Researcher: The surface this binder covers runs from a patch of tryptophan and isoleucine, across leucine-bearing loops, to a hydrophobic helix flanked by acidic residues. It belongs to an ankyrin repeat protein from Strongyloidea.

The target, possibly one domain of that protein: MEEAIAKAVEACQRGSLEALEAALQEGVVPNACDVDGCSLLHWAAINNRIPVVQRLLELGANPNVVGGLLVSSPLHWAARVGHVSSSALLIKAGAVCNVRDTQGYTPIHLAVQSNQPTLVAYLLEKFDYCKDITDNSGIELLLGDADVSLRNKQQETPLDIARNMRNQKLVGNI

The starting minibinder, with 76 residues: MTEKEIRLKIVKELLKIILKIMALFANLVIEFKRKNPGDTSPEYKETMKTFRKIHKVLKGIYNYIVKKQTELLIVD

Co-folded model of the target and the binder:
């Protein structure tokens, strides 16, 4: 079973539907996880393997499963890289936009930190309540840090990024 | 074991270490505030400023490790 799960993980990493189906035939369930608790969806999402993401979701894979040291969802993993397509599929299947990892980061926080403005804009337009995203980690509250908004290396908040994109290419034609 | 697998193991251990350091730092800040309730002295404020600087450094290290992990999780 461990070998079959490893093959399923590799199939999700590479985007091979054939290898995924073979692993499923060996008894791997759609919610299977690696030794670190990272699901097949995590691996497919971070690598933007759209047919594999779609197939896993069709088979009932949980888009809100959390895993790894950071207790992250597949949407967090897609957000680290800025994968709009995988994020959209996960959200359509019920992925929670404002889920927080162990550091208090939501997927939008990770998209901002990774300088992924297209994904930030997408998430803000899909989820109006995400516009109030702040870094709510316990330590920043203890320190009395007045700026609880997440800023990227250019000192931009998620709202700053969305506004800048409206000034450039936000007029609905992308 | 491949070079990528070795690097992933190293990054995973580094992530464990920084998470432990950040948790210990948080406990230090909690204990300091607990011992100095309602303190507004210049010395207290200077100590809190130092804690904010340390936290920024720790956060920077954390973000760097996560960036490296992300690069290794991607298959091209």
């Amino acid at each position: 079973m461990e070998e079959a799960i490893a093959k399923a993980v590799e199939a999700c990493q590479r985007g091979s539907l054939e290898a995924l189906e073979a692993a499923l035939q060996e008894g791997v369930v759609p919610n299977a996880c690696d030794v670190d608790g990272c699901s097949l969806l995590h691996w497919a999402a971070i690598n933007n393997r759209i047919p594999v993401v779609q197939r896993l979701l069709e088979l009932g894979a949980n888009p809100n499963v959390v895993g790894g040291l950071l207790v992250s969802s597949p949407l967090h993993w897609a957000a680290r890289v800025g994968h709009v397509s995988s994020s959209a599929l996960l959200i359509k299947a019920g992925a929670v936009c404002n889920v927080r990892d162990t550091q208090g980061y939501t997927p939008i926080h990770l998209a901002v930190q990774s300088n992924q403005p297209t994904l930030v804009a997408y998430l803000l337009e899909k989820f109006d309540y995400c516009k109030d995203i702040t870094d709510n980690s316990g330590i920043e509250l203890l320190l009395g840090d007045a700026d609880v908004s997440l800023r990227n290396k250019q000192q931009e908040t998620p709202l700053d990024i969305a506004r800048n994109m409206r000034n450039q290419k936000l007029v609905g034609n992308i | 074991m491949t070079e990528k697998e070795i690097r992933l193991k190293i990054v995973k251990e580094l992530l464990k270490i920084i998470l432990k350091i950040m948790a210990l730092f948080a406990n230090l800040v909690i204990e300091f505030k607990r011992k100095n309730p309602g303190d507004t002295s210049p010395e207290y404020k200077e100590t809190m400023k130092t804690f904010r600087k340390i936290h920024k450094v720790l956060k920077g290290i954390y973000n760097y490790i996560v960036k490296k992990q992300t690069e290794l999780l991607i298959v091209d």

Modeller: Every structure and binding outcome here is computed, with nothing measured. Each design is made from the best design so far and compared with it.

Researcher: What do I74M and V75E do together?

Modeller: They are predicted to destabilize the complex. In the binder's tail, Ile74 rests on target Val81, while Val75 contacts target Gln13 and hydrogen-bonds through its backbone to Asn47 and Arg49. Glutamate may suit this packing poorly, but the variant has no reliable placement, and neither mutation is isolated.

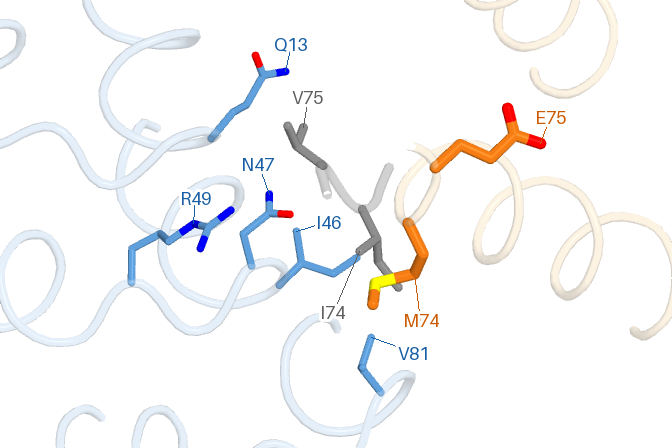
V75E and I74M overlaid on the earlier pose near target Gln13 and Val81, with old side chains gray, new ones orange and target residues blue. Only one of the repeated predictions is pictured each time, with dashes for its possible hydrogen bonds; the text goes by what most predictions agree on, which may be fewer bonds.

Researcher: And L19R with K59P?

Modeller: Predicted affinity decreases sharply. Binder Leu19, in helix 1, packs against target Leu70, and binder Lys59, in helix 2, pairs with target Asp135 and Glu140. The new pose is uncertain, but charge at a hydrophobic contact and proline within a helix could both hurt.

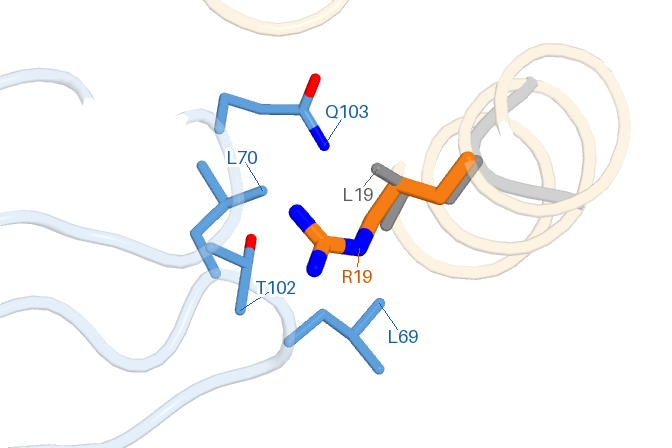
L19R overlaid on the earlier pose beside target Leu69 and Leu70.

Researcher: What about V29Y?

Modeller: It is disfavored by the calculation. Val29, in binder helix 1, lies against target Leu143. Tyrosine may fit that nonpolar spot poorly, though no dependable pose shows how.

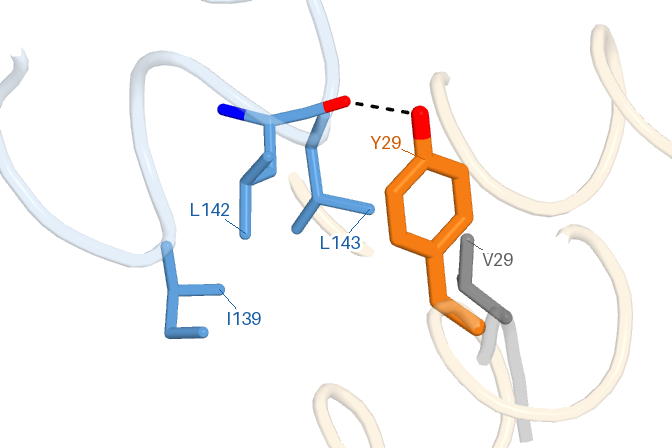
V29Y with target Ile139, Leu142 and Leu143.

Researcher: How does K59M fare?

Modeller: It is expected to reduce affinity. Methionine cannot replace lysine's salt bridges to target Asp135 and Glu140 or its hydrogen bond to Tyr105. That suggests the charged tip matters, although the variant's placement is unresolved.

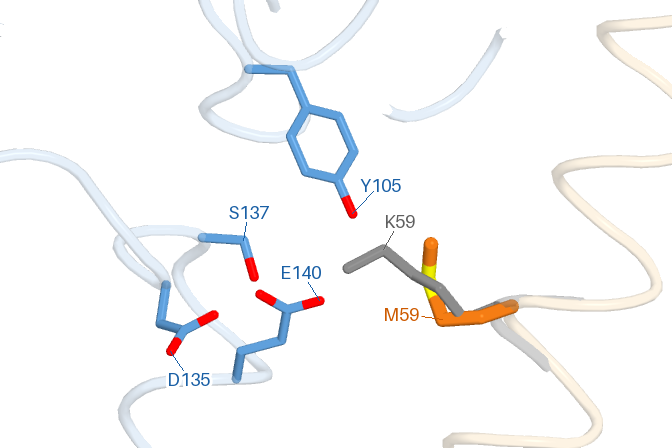
K59M with target Tyr105, Asp135 and Glu140.

Researcher: K16I together with V66A?

Modeller: A large predicted loss. Binder Lys16, in helix 1, leans on target Leu69, while binder Val66, in helix 2, grazes target Leu70 and Arg80. Without a trustworthy new pose, these contacts leave the cause open.

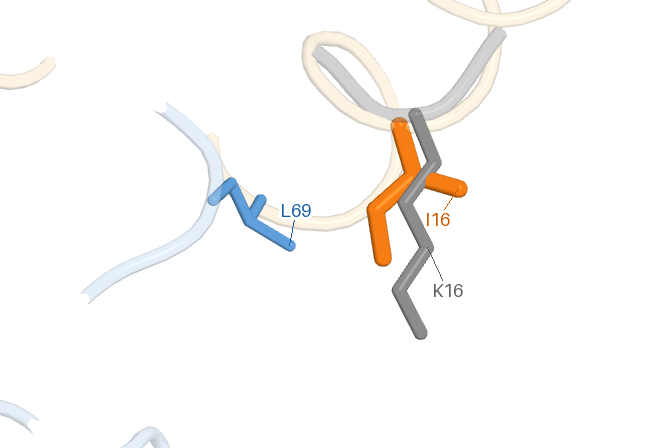
K16I beside target Leu69.

Researcher: What happens with R52I and N63L?

Modeller: Predicted affinity increases greatly, and both helix 2 mutations are carried forward. Binder Ile52 gives up arginine's hydrogen bond to the backbone of target Leu143 but still packs against that residue. Binder Leu63 settles onto target Gln113, which asparagine only brushes. Elsewhere, binder His55 gains a hydrogen bond to target Glu140, and binder Phe25 leaves target Ile139. Better nonpolar packing is plausible, but neither mutation can take sole credit.

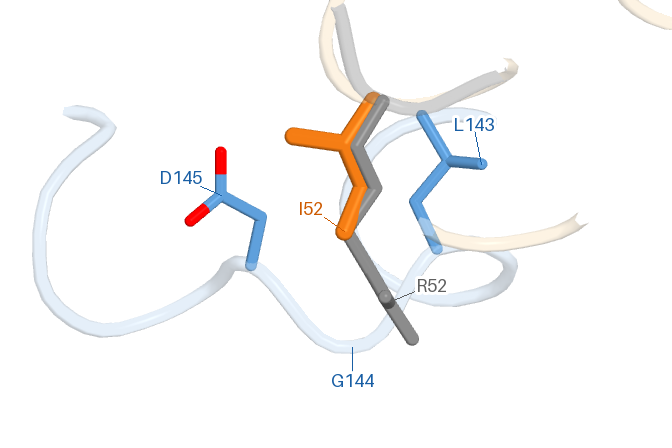
R52I with target Leu143, Gly144 and Asp145.

Researcher: And K56Q?

Modeller: Predicted affinity is essentially unchanged, so binder Lys56 stays. From helix 2 it scarcely reaches target Asp145, and glutamine makes no lasting contact, suggesting a peripheral position.

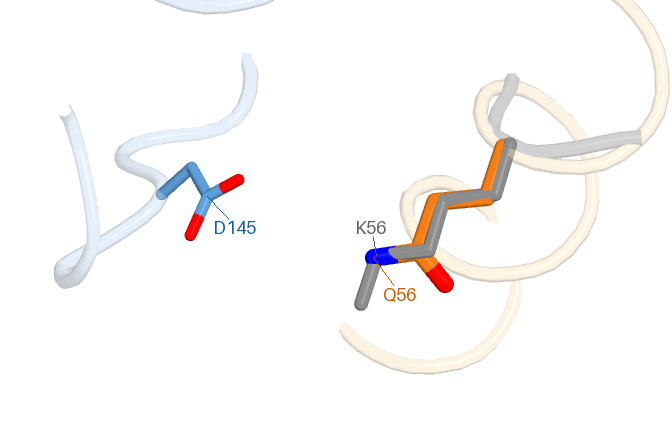
K56Q beside target Asp145.

Researcher: What does A26R do?

Modeller: It is predicted to stabilize the complex and joins the best design so far. Both side chains contact target Ile139 from helix 1. Binder Phe25 now returns to target Ile139, binder Lys33 forms a salt bridge with target Asp145, and binder Ile52 reaches target Leu150. The long arginine may help seat this whole region.

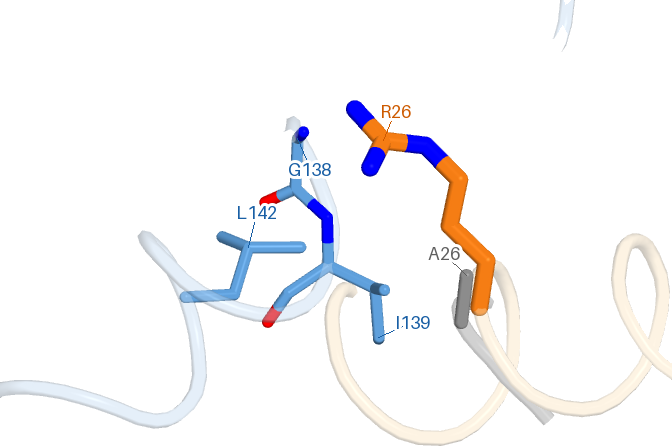
A26R with target Gly138, Ile139 and Leu142.

Researcher: How about R26H?

Modeller: That is a predicted loss. Histidine still touches target Ile139, but binder Phe25, Lys33 and Met48 lose their respective contacts with target Ile139, Asp145 and Ala146. A shorter, stiffer side chain may support its neighbours less well.

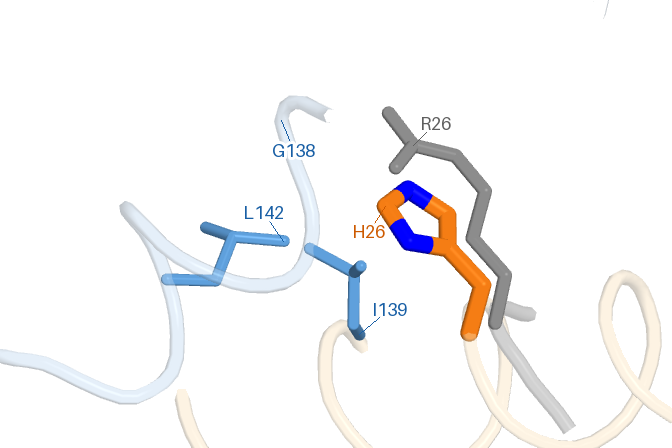
R26H with target Gly138, Ile139 and Leu142.

Researcher: And Y62V?

Modeller: The calculation strongly disfavors it. Tyr62, in binder helix 2, spans target Leu70 and Gln103, whereas valine reaches only Gln103. Binder Lys59 gains hydrogen bonds to target Gln103 and Tyr105, but these apparently cannot replace the ring's broad packing.

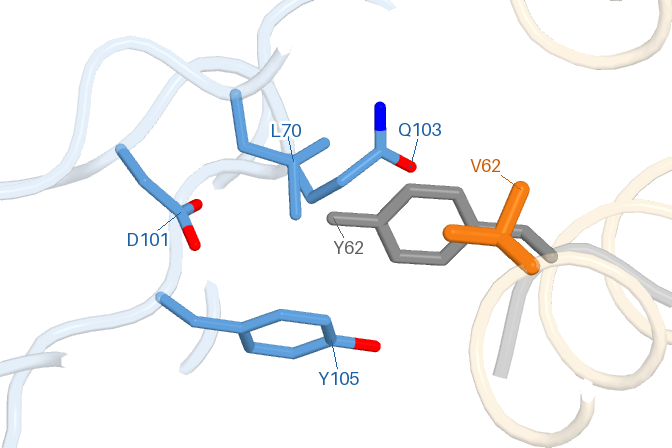
Y62V with target Leu70, Gln103 and Tyr105.

Researcher: What comes of R26S?

Modeller: Predicted affinity decreases. Serine keeps the contact with target Ile139, but binder Met48 leaves target Ala146, and binder Ile52 leaves target Asp147 and Leu150. Again, arginine's advantage seems to involve the surrounding interface.

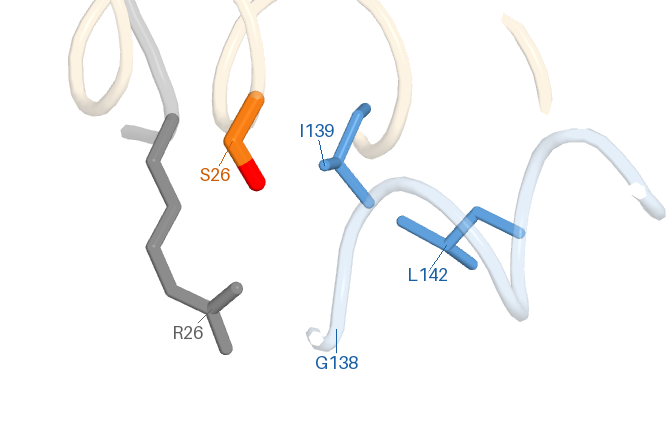
R26S with target Gly138, Ile139 and Leu142.

Researcher: M22S combined with V75N?

Modeller: The pair is expected to reduce affinity substantially. Binder Met22, in helix 1, only skims target Gln103, while binder Val75 sits against target Gln13 and Arg14. Polar replacements may weaken packing, but the pose is unreliable and their effects are inseparable.

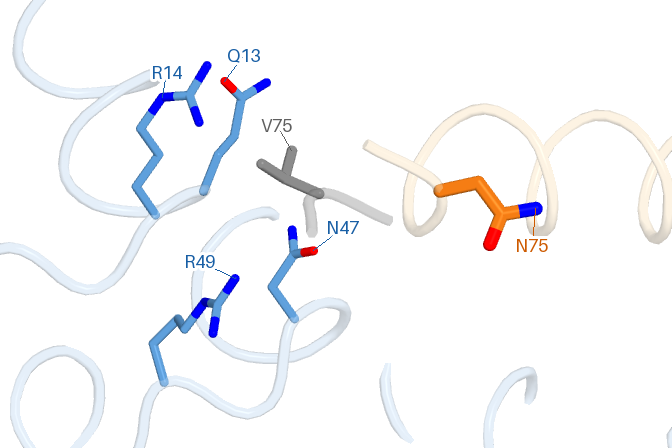
V75N overlaid on the earlier pose near target Gln13, Arg14, Asn47 and Arg49.

Researcher: What about F25W?

Modeller: It is about neutral in the calculation and is not kept. Binder Phe25 meets target Ile139 from helix 1, while tryptophan finds no consistent partner, so that contact looks dispensable.

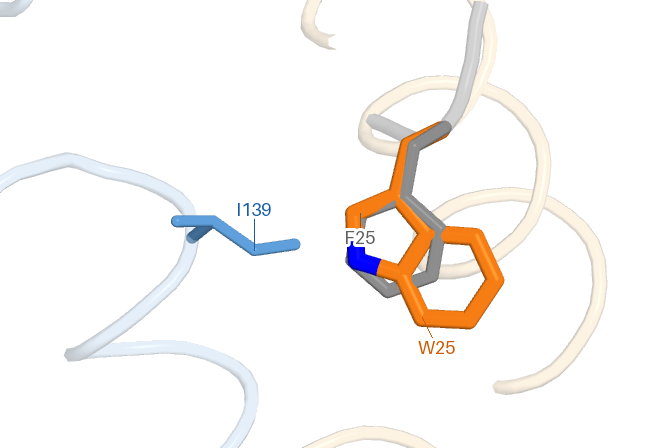
F25W beside target Ile139.

Researcher: How does T70H fare?

Modeller: It is predicted to destabilize the complex severely. Thr70, in binder helix 2, lightly touches target Ile46, Arg80 and Val81. Histidine packs against and hydrogen-bonds to Arg80, but binder Gln69 loses its own bond to that arginine. The ring may crowd its neighbours.

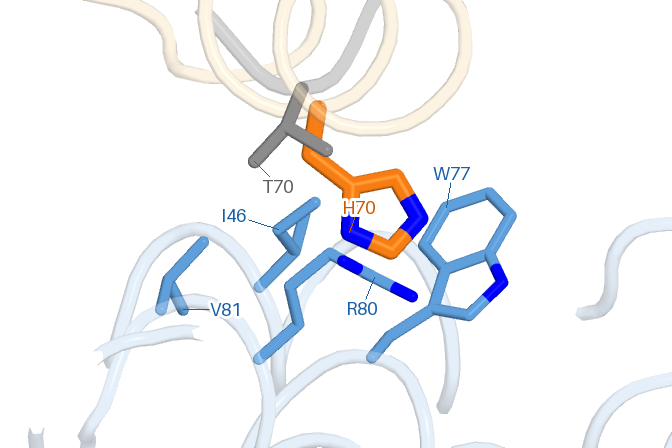
T70H with target Ile46, Arg80 and Val81.

Researcher: And T70F?

Modeller: A predicted loss too, though smaller. Phenylalanine lies against target Ile46, Trp77 and Arg80, yet binder Gln69 again loses its bond, and binder Leu73 loses its backbone hydrogen bond to target Asn47. Both rings seem to add contact at the expense of the nearby fit.

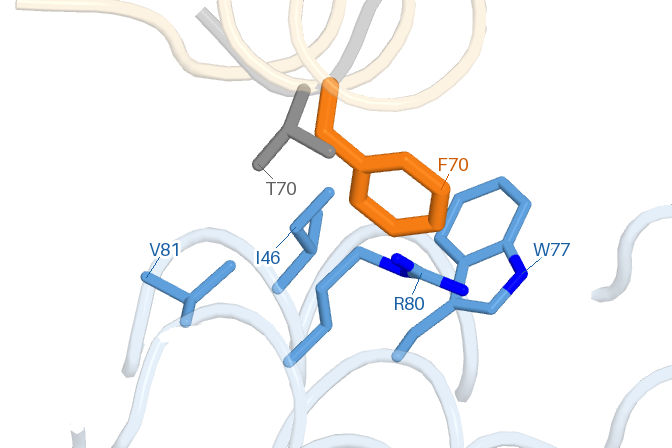
T70F with target Ile46, Trp77 and Arg80.

Researcher: What does L73F do?

Modeller: It is expected to enhance affinity and is carried forward. At the end of binder helix 2, phenylalanine keeps leucine's contacts with target Trp43, Ile46 and Trp77 and its backbone bond to Asn47. An aromatic ring probably fills this tryptophan-lined patch better. Binder Ile74 also reaches target Ile46, although some distant contacts lapse, including binder Lys33's salt bridge.

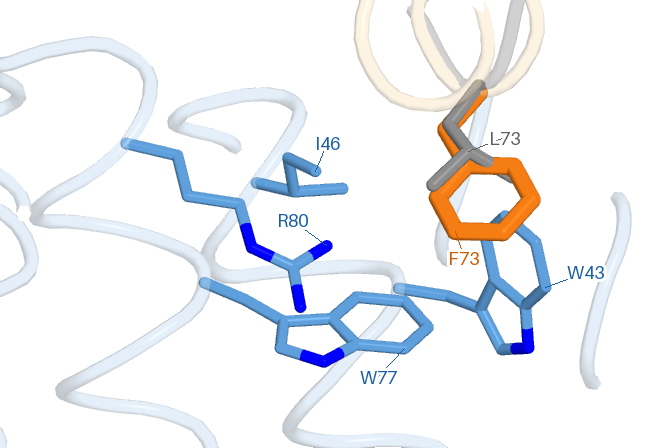
L73F with target Trp43, Ile46 and Trp77.

Researcher: F51Y with I74W?

Modeller: Predicted affinity decreases steeply. Binder Phe51, in helix 2, rests on target Leu143, and binder Ile74 on target Ile46 and Val81. An added hydroxyl or a bulky indole could disturb these nonpolar contacts, but there is no credible pose to tell which.

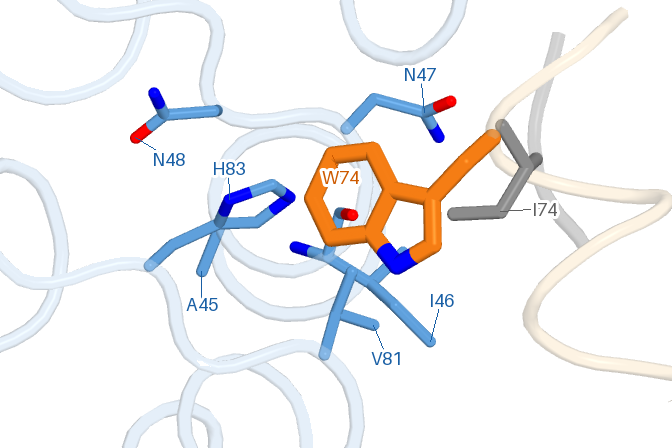
I74W overlaid on the earlier pose near target Ile46, Asn47 and Val81.

Researcher: And V29F?

Modeller: Predicted affinity holds about level, so valine stays. Phenylalanine lacks valine's steady contact with target Leu143, which binder Met48 and Ile52 also leave. The contacts do not explain why this is tolerated. The comparison does suggest that tyrosine's difficulty here involves its hydroxyl more than its size.

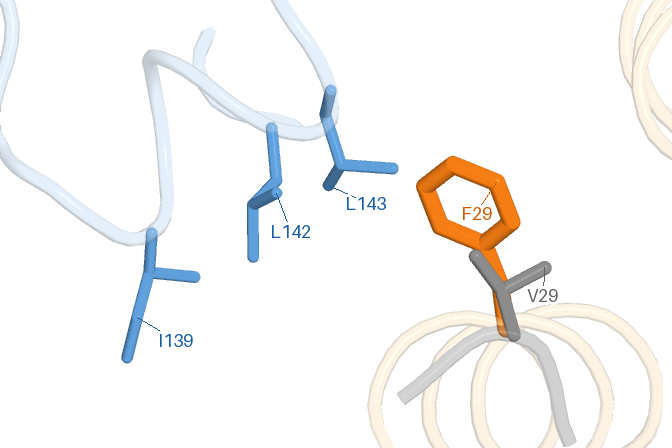
V29F with target Ile139, Leu142 and Leu143.

Researcher: Which design is best overall?

Modeller: The one carrying A26R, R52I, N63L and L73F, a large predicted gain over the start, with a confidently modelled interface.

Its sequence: MTEKEIRLKIVKELLKIILKIMALFRNLVIEFKRKNPGDTSPEYKETMKTFIKIHKVLKGIYLYIVKKQTELFIVD

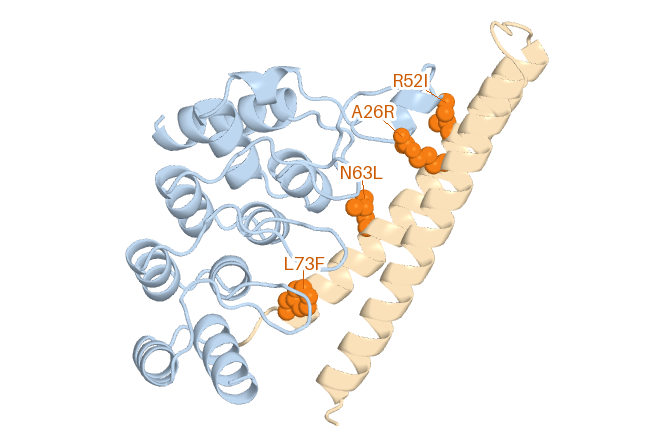
The whole final complex, with the target pale blue, the binder pale orange and side chains that differ from the start as orange spheres.

Researcher: What does this target want from a binder?

Modeller: The predictions favor nonpolar packing across all three patches. At one end, binder Phe73 covers target Trp43, Ile46 and Trp77, followed by compact, branched Ile74 and Val75 in the binder's tail, with backbone bonds to target Asn47 and Arg49. In the middle, binder Leu15, Lys16, Leu19 and the broad ring of Tyr62 cover target Leu69 and Leu70. At the other end, binder Val29, Met48, Phe51 and Ile52 surround target Leu143, with Ile52 and binder Leu63 supported only as a pair.

They also favor a positive lysine at binder position 59, facing target Asp135 and Glu140, and a long arginine at binder position 26, which in the final model lies on target Leu142. They disfavor rings at binder position 70, tyrosine at 29, valine at 62 and the shorter side chains tried at 26. Polar or bulkier tail residues and proline in helix 2 also look risky, though that evidence comes only from paired mutations.